The target is a dinitrogenase iron-molybdenum cofactor biosynthesis domain-containing protein.

Target sequence: MRIAISCEGKTLESNVDPRFGRCAHLLIVEAEAPDKINLVKVIDNPNVNVGGGAGISTAQLAANENVEAIITGNIGPRAFGVMQQLNIKVYRATGKAIDAIKQLLEGKLEEITIPGPMWKWR

Starting nanobody, numbered sequentially along the chain: QVQLVQSGGGLVQAGGSLRLSCAASVRISSIIMMGWYRQAPGKQRELVADITNDGIPLYADSGKGRFTISRDNAKNTVYLQMNRLKPEDTAVYYCHALYRGGRLTDAWGQGTQVTVSS

Folding the sequences together gives this model.
């Protein structure tokens, strides 16, 4: 399972970022089981400070990594709309990225079905 | 691959209206997102409005309540209706599309000048 995680830092010990579009980093992982989790790429998000469209641009970065799922604290309506169109499921998490990934594999994460407001999570 | 042909724009007095059009070379129902950005001299390009392929519009605060984005699938065209224009709306307006062509990809129109005189 290939997963993109919005993260505040560059390692799996880092916390999930509450933002998707303007998250600090995207971590790309391959996860088969709780004991088979590999960090395969770290993307420094170029969209942290753009003047608009960060949600769409960050969604494009994640989608082009061929991920099946997104883990994030929240997601704005534009980024969420892109994920829905691509049939990429989005899951809510807080705390360490490694723990969030394990919870996803165990079926314990909430799937986001209603995005947050544009002004907060764009 | 996707080509965007913009039309509309021009000079208008404050309080006036313009409609911008953007025709896509493919069916707009297959494009994930279409929208409009603008860039005034010395400023960053900023989002104005966008619309998903399932017709959900989103508006930036700068034009909220004055601008309406819509789509016409039969004409493969997205419209930005701009009412009650202000001099601060003066900018080059760019049509944007997000689509899948192997990878998730952007397309941009060449831009059209909108000038609002006081």
């Amino acid at each position: 399972m290939r997963i993109a995680i919005s993260c505040e830092g560059k390692t799996l010990e880092s916390n999930v970022d509450p933002r998707f579009g303007r998250c600090a980093h995207l971590l790309i992982v391959e996860a088969e089981a709780p004991d088979k989790i590999n960090l395969v790429k770290v993307i420094d998000n170029p969209n942290v400070n753009v003047g608009g469209g960060a949600g769409i641009s960050t969604a494009q970065l994640a989608a082009n990594e061929n991920v099946e799922a997104i883990i994030t604290g929240n997601i704005g309506p534009r980024a969420f709309g892109v994920m829905q169109q691509l049939n990429i499921k989005v899951y809510r998490a807080t705390g360490k990225a490694i723990d969030a990934i394990k919870q996803l594999l165990e079926g314990k994460l909430e799937e986001i079905t209603i995005p947050g407001p544009m002004w907060k999570w764009r | 691959q996707v080509q965007l042909v913009q039309s509309g724009g021009g000079l208008v007095q404050a309080g006036g209206s313009l409609r911008l059009s953007c025709a896509a070379s493919v069916r707009i129902s297959s494009i994930i997102m279409m929208g409009w950005y603008r860039q005034a001299p010395g400023k960053q390009r900023e989002l104005v409005a966008d619309i998903t392929n399932d017709g959900i519009p989103l508006y930036a605060d700068s034009g909220k309540g004055r601008f309406t984005i819509s789509r016409d699938n039969a004409k493969n065209t997205v419209y930005l209706q701009m009412n009650r224009l202000k001099p601060e709306d003066t900018a080059v307006y760019y049509c944007h599309a997000l689509y899948r062509g192997g990878r998730l990809t952007d397309a941009w129109g060449q831009g059209t000048q909108v000038t609002v005189s006081s």

Every structure and every effect on binding described here is computed, not measured.

## Round 1

Binder D50 forms a salt bridge with target R78, while binder L58 contacts P77, R78 and M118. What follows from D to Y at position 50 and L to W at position 58?

Prediction: Affinity is lower, with no reliable pose. Losing the charge pair may contribute.

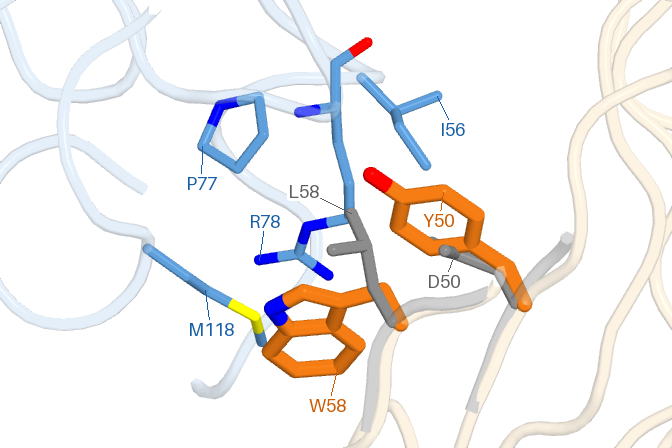
Changes at 50 and 58 on the parent's pose near target R78 and M118, with old side chains gray, new ones orange and target residues blue. Dashes in these pictures mark polar contacts in a single prediction; only those that persist from model to model count as bonds in the text.

## Round 2

Binder L104 hydrogen-bonds through backbone to target Q60 and N64, and T105 grazes Q60. What if L to W at position 58 accompanies L to Y at 104 and T to S at 105?

Prediction: The modelled interface deteriorates and placement becomes uncertain. Tyrosine may crowd the target helix.

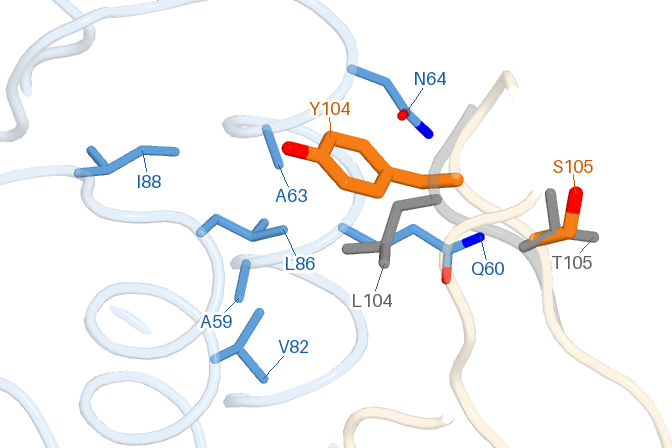
Changes at 104 and 105 on the parent's pose, near target Q60 and N64.

## Round 3

Can D to M at position 50, facing target R78, be combined with L to F at 104, against target Q60?

Prediction: The pair is expected to be damaging and yields no dependable pose. Lost charge or added bulk could be responsible.

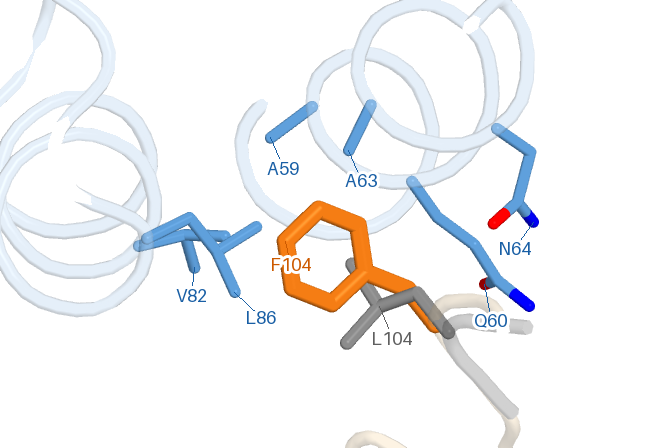
L to F at 104 on the parent's pose, near target Q60 and A63.

## Round 4

Binder D54 in CDR2 only brushes target Q85, as D106 in CDR3 does Q60. What about D to W at position 54 and D to Q at 106?

Prediction: Affinity is much higher, and both changes enter the parent sequence. W54 lies against Q85 and hydrogen-bonds to it, while Q106 hydrogen-bonds to target S57 and Q60. Both longer side chains seem to span gaps that aspartate left open.

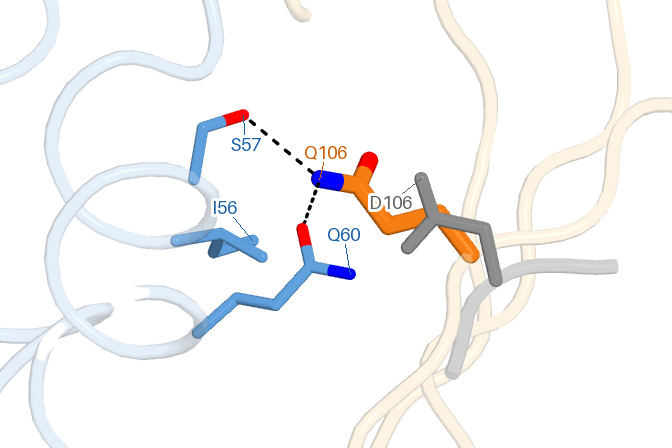
D to Q at 106, beside target S57 and Q60.

## Round 5

Binder N53 hydrogen-bonds to target Q85, and L58 rests on R78 and M118. How do N to S at position 53 and L to D at 58 fare?

Prediction: The modelled interface deteriorates. S53 makes no lasting contact, and D58 keeps R78 but loses M118. A nearby opposite charge apparently cannot offset these losses.

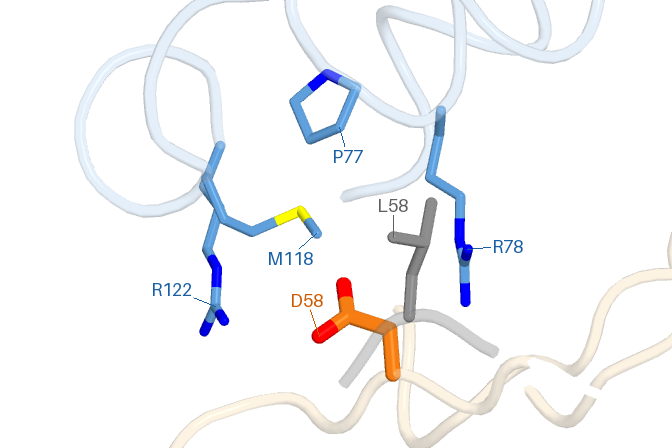
L to D at 58, near target R78 and M118.

## Round 6

Binder L58 meets target R78 and M118, and L104 meets Q60 and N64. What happens with L to F at position 58 and L to H at 104?

Prediction: Affinity is much lower, and the pose is unreliable. As in rounds 2 and 3, a ring has replaced L104, making that position a suspect.

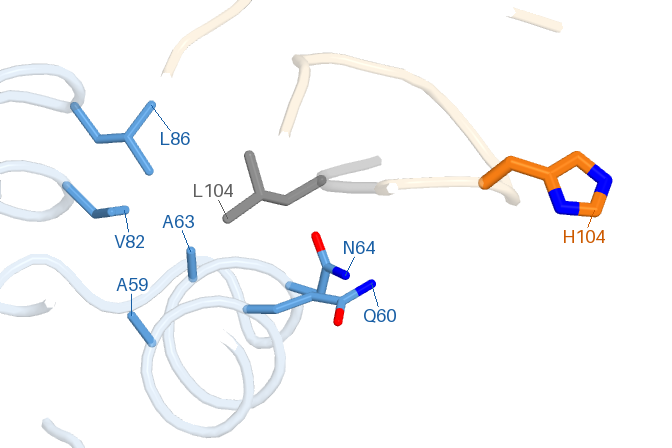
L to H at 104 on the parent's pose, near target Q60 and L86.

## Round 7

Suppose L to H at position 104, against target Q60, comes with D to N at 50, the salt-bridge partner of R78?

Prediction: This is expected to be very damaging, with no trustworthy placement. Asparagine keeps aspartate's size without its charge, but histidine could equally explain the result.

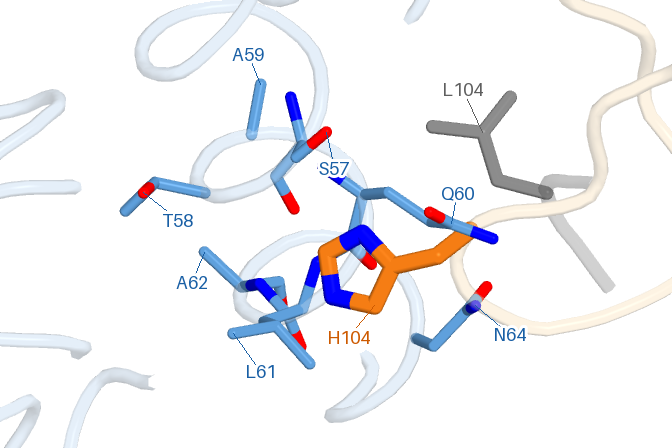
L to H at 104 on the parent's pose, near target A59, Q60 and N64.

## Round 8

Binder I32 in CDR1 touches target Q85, P57 has no stable partner, and L58 contacts R78 and M118. What comes of I to F at position 32, P to I at 57 and L to W at 58?

Prediction: The modelled interface improves greatly, and all three are carried forward. F32 covers target V82, Q85 and L86, I57 grazes M118, and W58 adds R122. In the binder framework, Q44 reaches target V50, and L47 contacts G52 and forms a backbone hydrogen bond with G51.

The larger rings probably bury more surface, though credit cannot be divided. W58 also appeared in rounds 1 and 2, so its companions may have caused those losses.

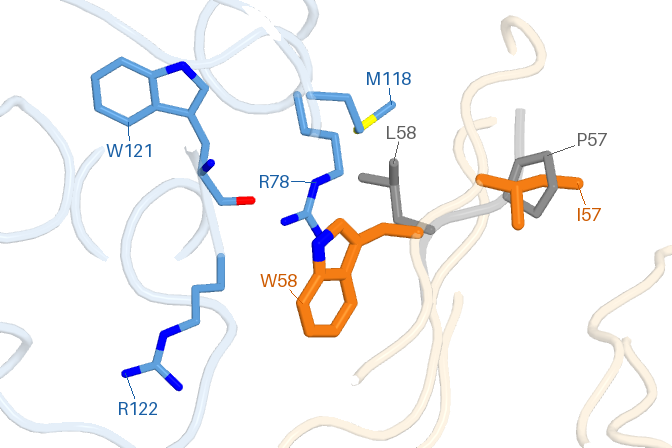
Changes at 57 and 58 near target R78, M118 and R122, with the old binder laid onto the new pose.

## Round 9

Binder M33 contacts target I56 and R78, while R100 lies on L86. What do M to L at position 33 and R to Y at 100 do?

Prediction: Affinity is higher, and both join the parent sequence. L33 keeps only I56, and Y100 stays on L86. Binder T52 gains R78, and L104 gains A63 and L86. Tyrosine plausibly suits a leucine neighbour better than charged arginine does.

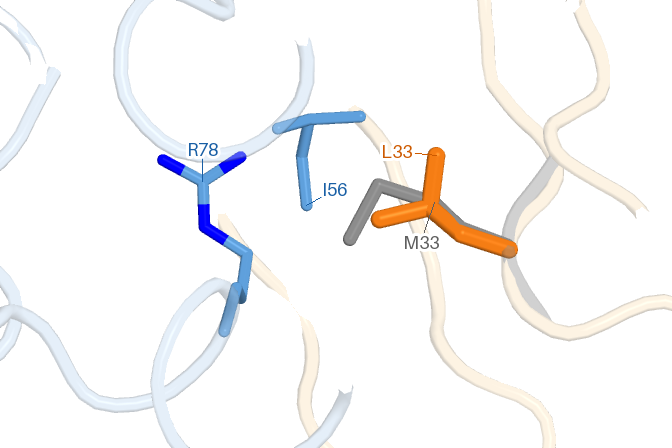
M to L at 33, near target I56 and R78.

## Round 10

Binder F32 covers target V82, Q85 and L86, and R103 touches N64. How does the design respond to F to E at position 32 and R to K at 103?

Prediction: The modelled interface deteriorates sharply. K103 retains N64, but E32 merely skims Q85. Uncovering the hydrophobic patch is the likelier cause.

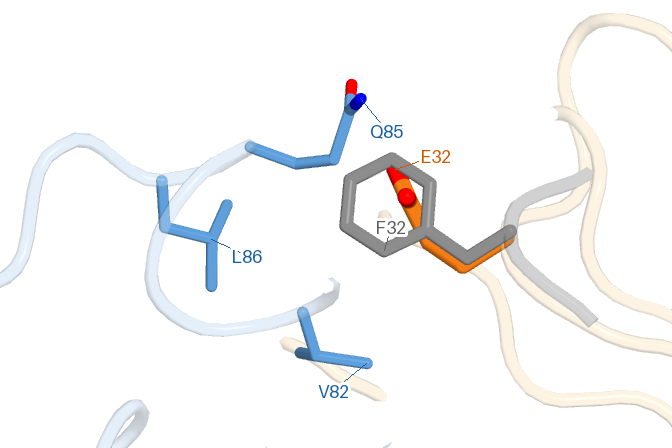
F to E at 32, facing target V82, Q85 and L86.

## Round 11

Binder W54 rests on target G81, V82 and Q85, binder I56 on P77, R78 and M118, and T105 grazes Q60. What about W to N at position 54, I to Y at 56 and T to L at 105?

Prediction: Affinity is far lower. Neither N54 nor Y56 holds a contact, binder T52 loses R78, and L105 still only grazes Q60. Much of CDR2's grip seems gone.

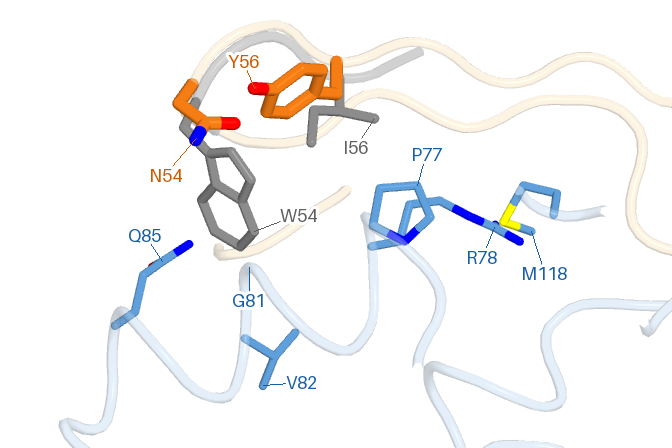
Changes at 54 and 56, near target P77, R78 and Q85.

## Round 12

Binder L98 contacts target I56 and V82. What if L to I at position 98 accompanies I to Y at binder position 56, over target P77, R78 and M118?

Prediction: The pair is expected to be strongly damaging. Y56 loses M118 and I98 loses V82. Although W54 gains R78, the framework loses contacts with target N49, V50 and G51. Shape evidently matters as well as hydrophobicity.

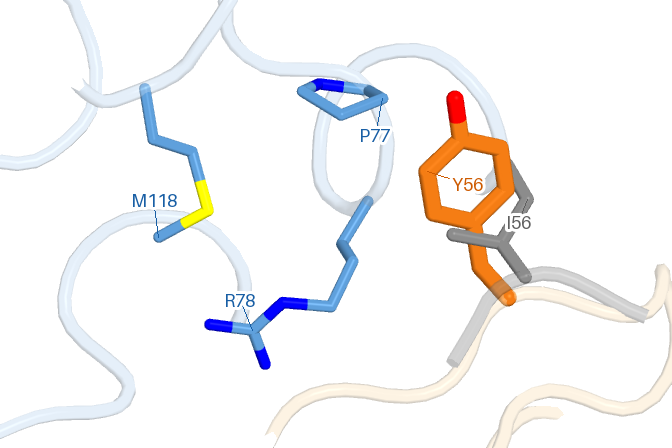
I to Y at 56, beside target P77, R78 and M118.

## Round 13

Binder F32 faces target V82, Q85 and L86, and R103 faces N64. What results from F to R at position 32 and R to N at 103?

Prediction: Affinity is much lower, with no convincing pose. As in round 10, a charge on the hydrophobic patch may be responsible, though position 103 changed both times.

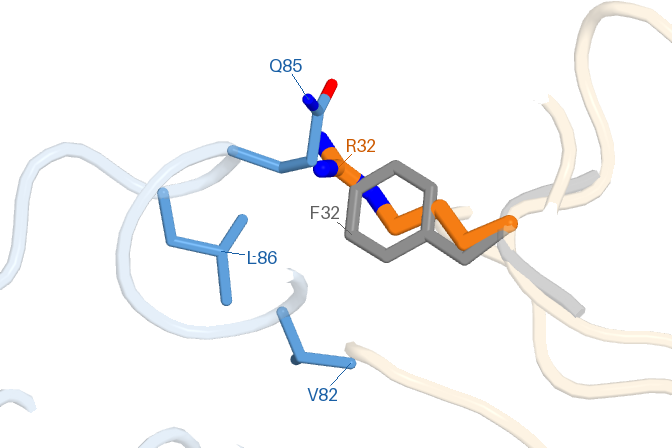
F to R at 32 on the parent's pose, near target V82 and L86.

## Round 14

Binder W54 spans target G81, V82 and Q85, and binder I56 spans P77, R78 and M118. How do W to Y at position 54 and I to W at 56 compare?

Prediction: The modelled interface deteriorates greatly. Y54 keeps only Q85 and W56 only P77, while binder T52 loses R78 and L104 loses A63. Tyrosine may be too small here, and tryptophan too bulky.

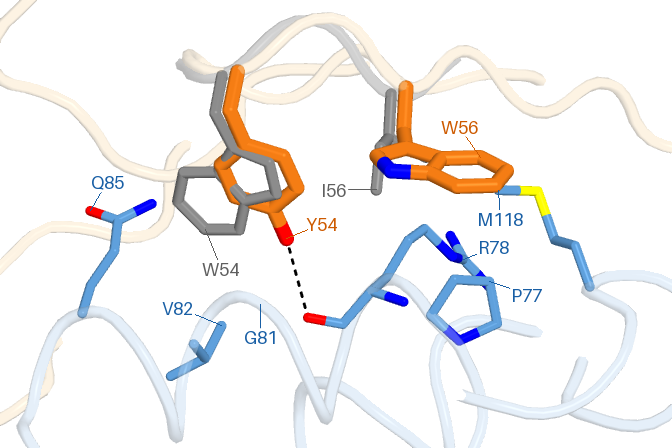
Changes at 54 and 56, near target P77, V82 and Q85.

## Round 15

Binder W54 lies along target G81, V82 and Q85, and Q106 hydrogen-bonds to S57 and Q60. What follows from W to G at position 54 and Q to D at 106?

Prediction: Affinity is far lower. G54 has no persistent contact, D106 bonds only to Q60, and framework contacts with target N49, V50 and G51 vanish. New contacts, including a salt bridge from binder D61 to target R122, apparently cannot compensate.

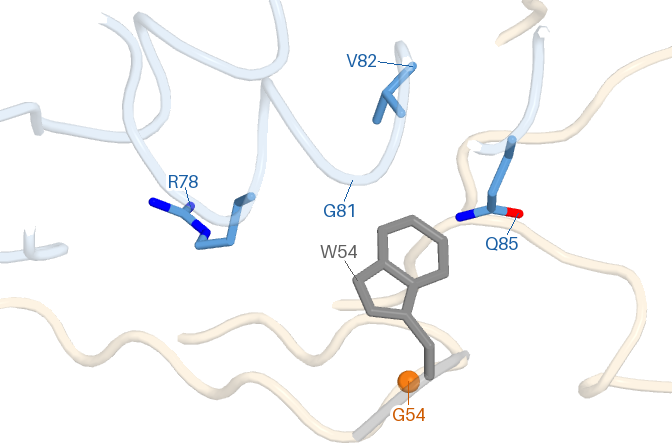
W to G at 54, opposite target G81, V82 and Q85.

## Round 16

Binder F32, L33 and Y100 cover target I56, V82, Q85 and L86 between them. What happens with F to Q at position 32, L to K at 33 and Y to K at 100?

Prediction: The set is expected to be very damaging and leaves the pose unresolved. Burying polar and charged groups against this largely nonpolar surface is probably costly.

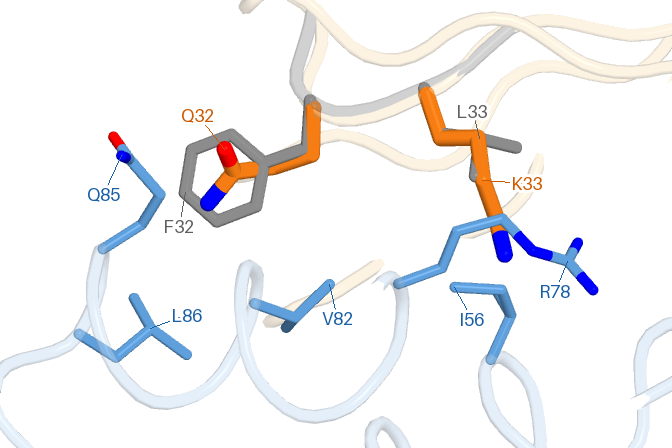
Changes at 32 and 33 on the parent's pose, near target I56, V82 and L86.

## Round 17

Binder T52 touches target R78, and W58 contacts R78, M118 and R122. What about T to Y at position 52 and W to E at 58?

Prediction: The modelled interface deteriorates markedly. Both retain R78, but E58 loses M118 and R122, and binder D50 loses its packing against R78. The framework gains target G53 while losing contacts with V50 and G51. As in round 5, an acid seems a poor substitute for hydrophobic surface.

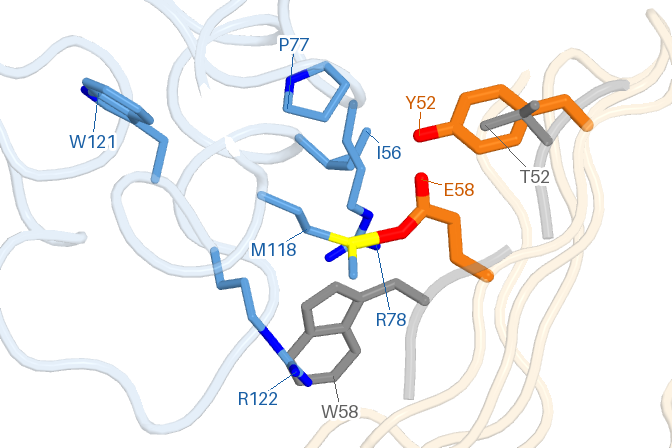
Changes at 52 and 58, near target R78, M118 and R122.

## Round 18

Binder L104 now nestles among target Q60, A63, V82 and L86. What does L to H at position 104 do alongside T to Y at 52, next to target R78?

Prediction: Affinity is much lower, with no credible pose. Every ring tried at 104 has accompanied a lost pose, suggesting a snug site, although none was tested alone.

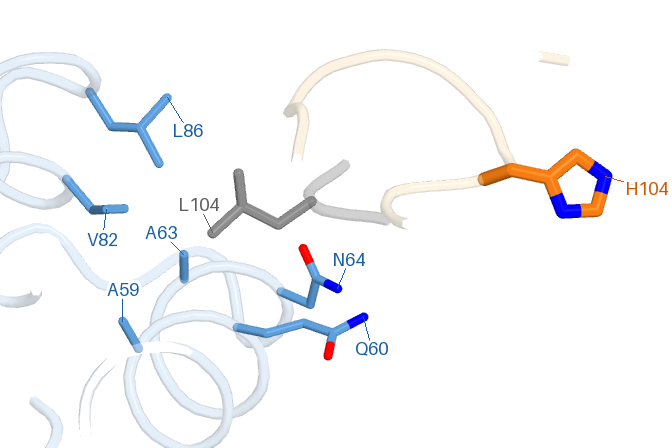
L to H at 104 on the parent's pose, among target Q60, A63, V82 and L86.

## What the predictions favor

The best design comes from round 9 and combines the changes of rounds 4, 8 and 9. Its pose is confident, and its predicted affinity is far higher than at the start.

Final sequence: QVQLVQSGGGLVQAGGSLRLSCAASVRISSIFLMGWYRQAPGKQRELVADITNWGIIWYADSGKGRFTISRDNAKNTVYLQMNRLKPEDTAVYYCHALYYGGRLTQAWGQGTQVTVSS

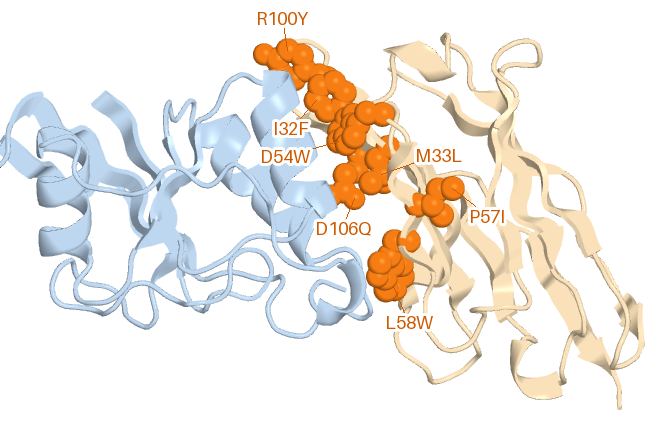
The final complex, with the target pale blue, the binder pale orange and side chains that differ from the start as orange spheres.

The predictions favor aromatic binder residues F32, W54 and Y100 over the target helix carrying G81, V82, Q85 and L86, with leucines at 33 and 98 against target I56. Around target R78 and M118, they favor binder D50 for the salt bridge, small T52, branched I56 and broad W58. Target S57, Q60 and N64 take hydrogen bonds from binder Q106 and the backbone at L104, while framework Q44 and L47 hold the target's N49 to G52 loop.

Since changes always came in groups, individual preferences remain inferences. The predictions argue against polar or charged residues at binder position 32, smaller residues at 54, acids at 58, rings at 52, 56 or 104, and removing the charge at 50.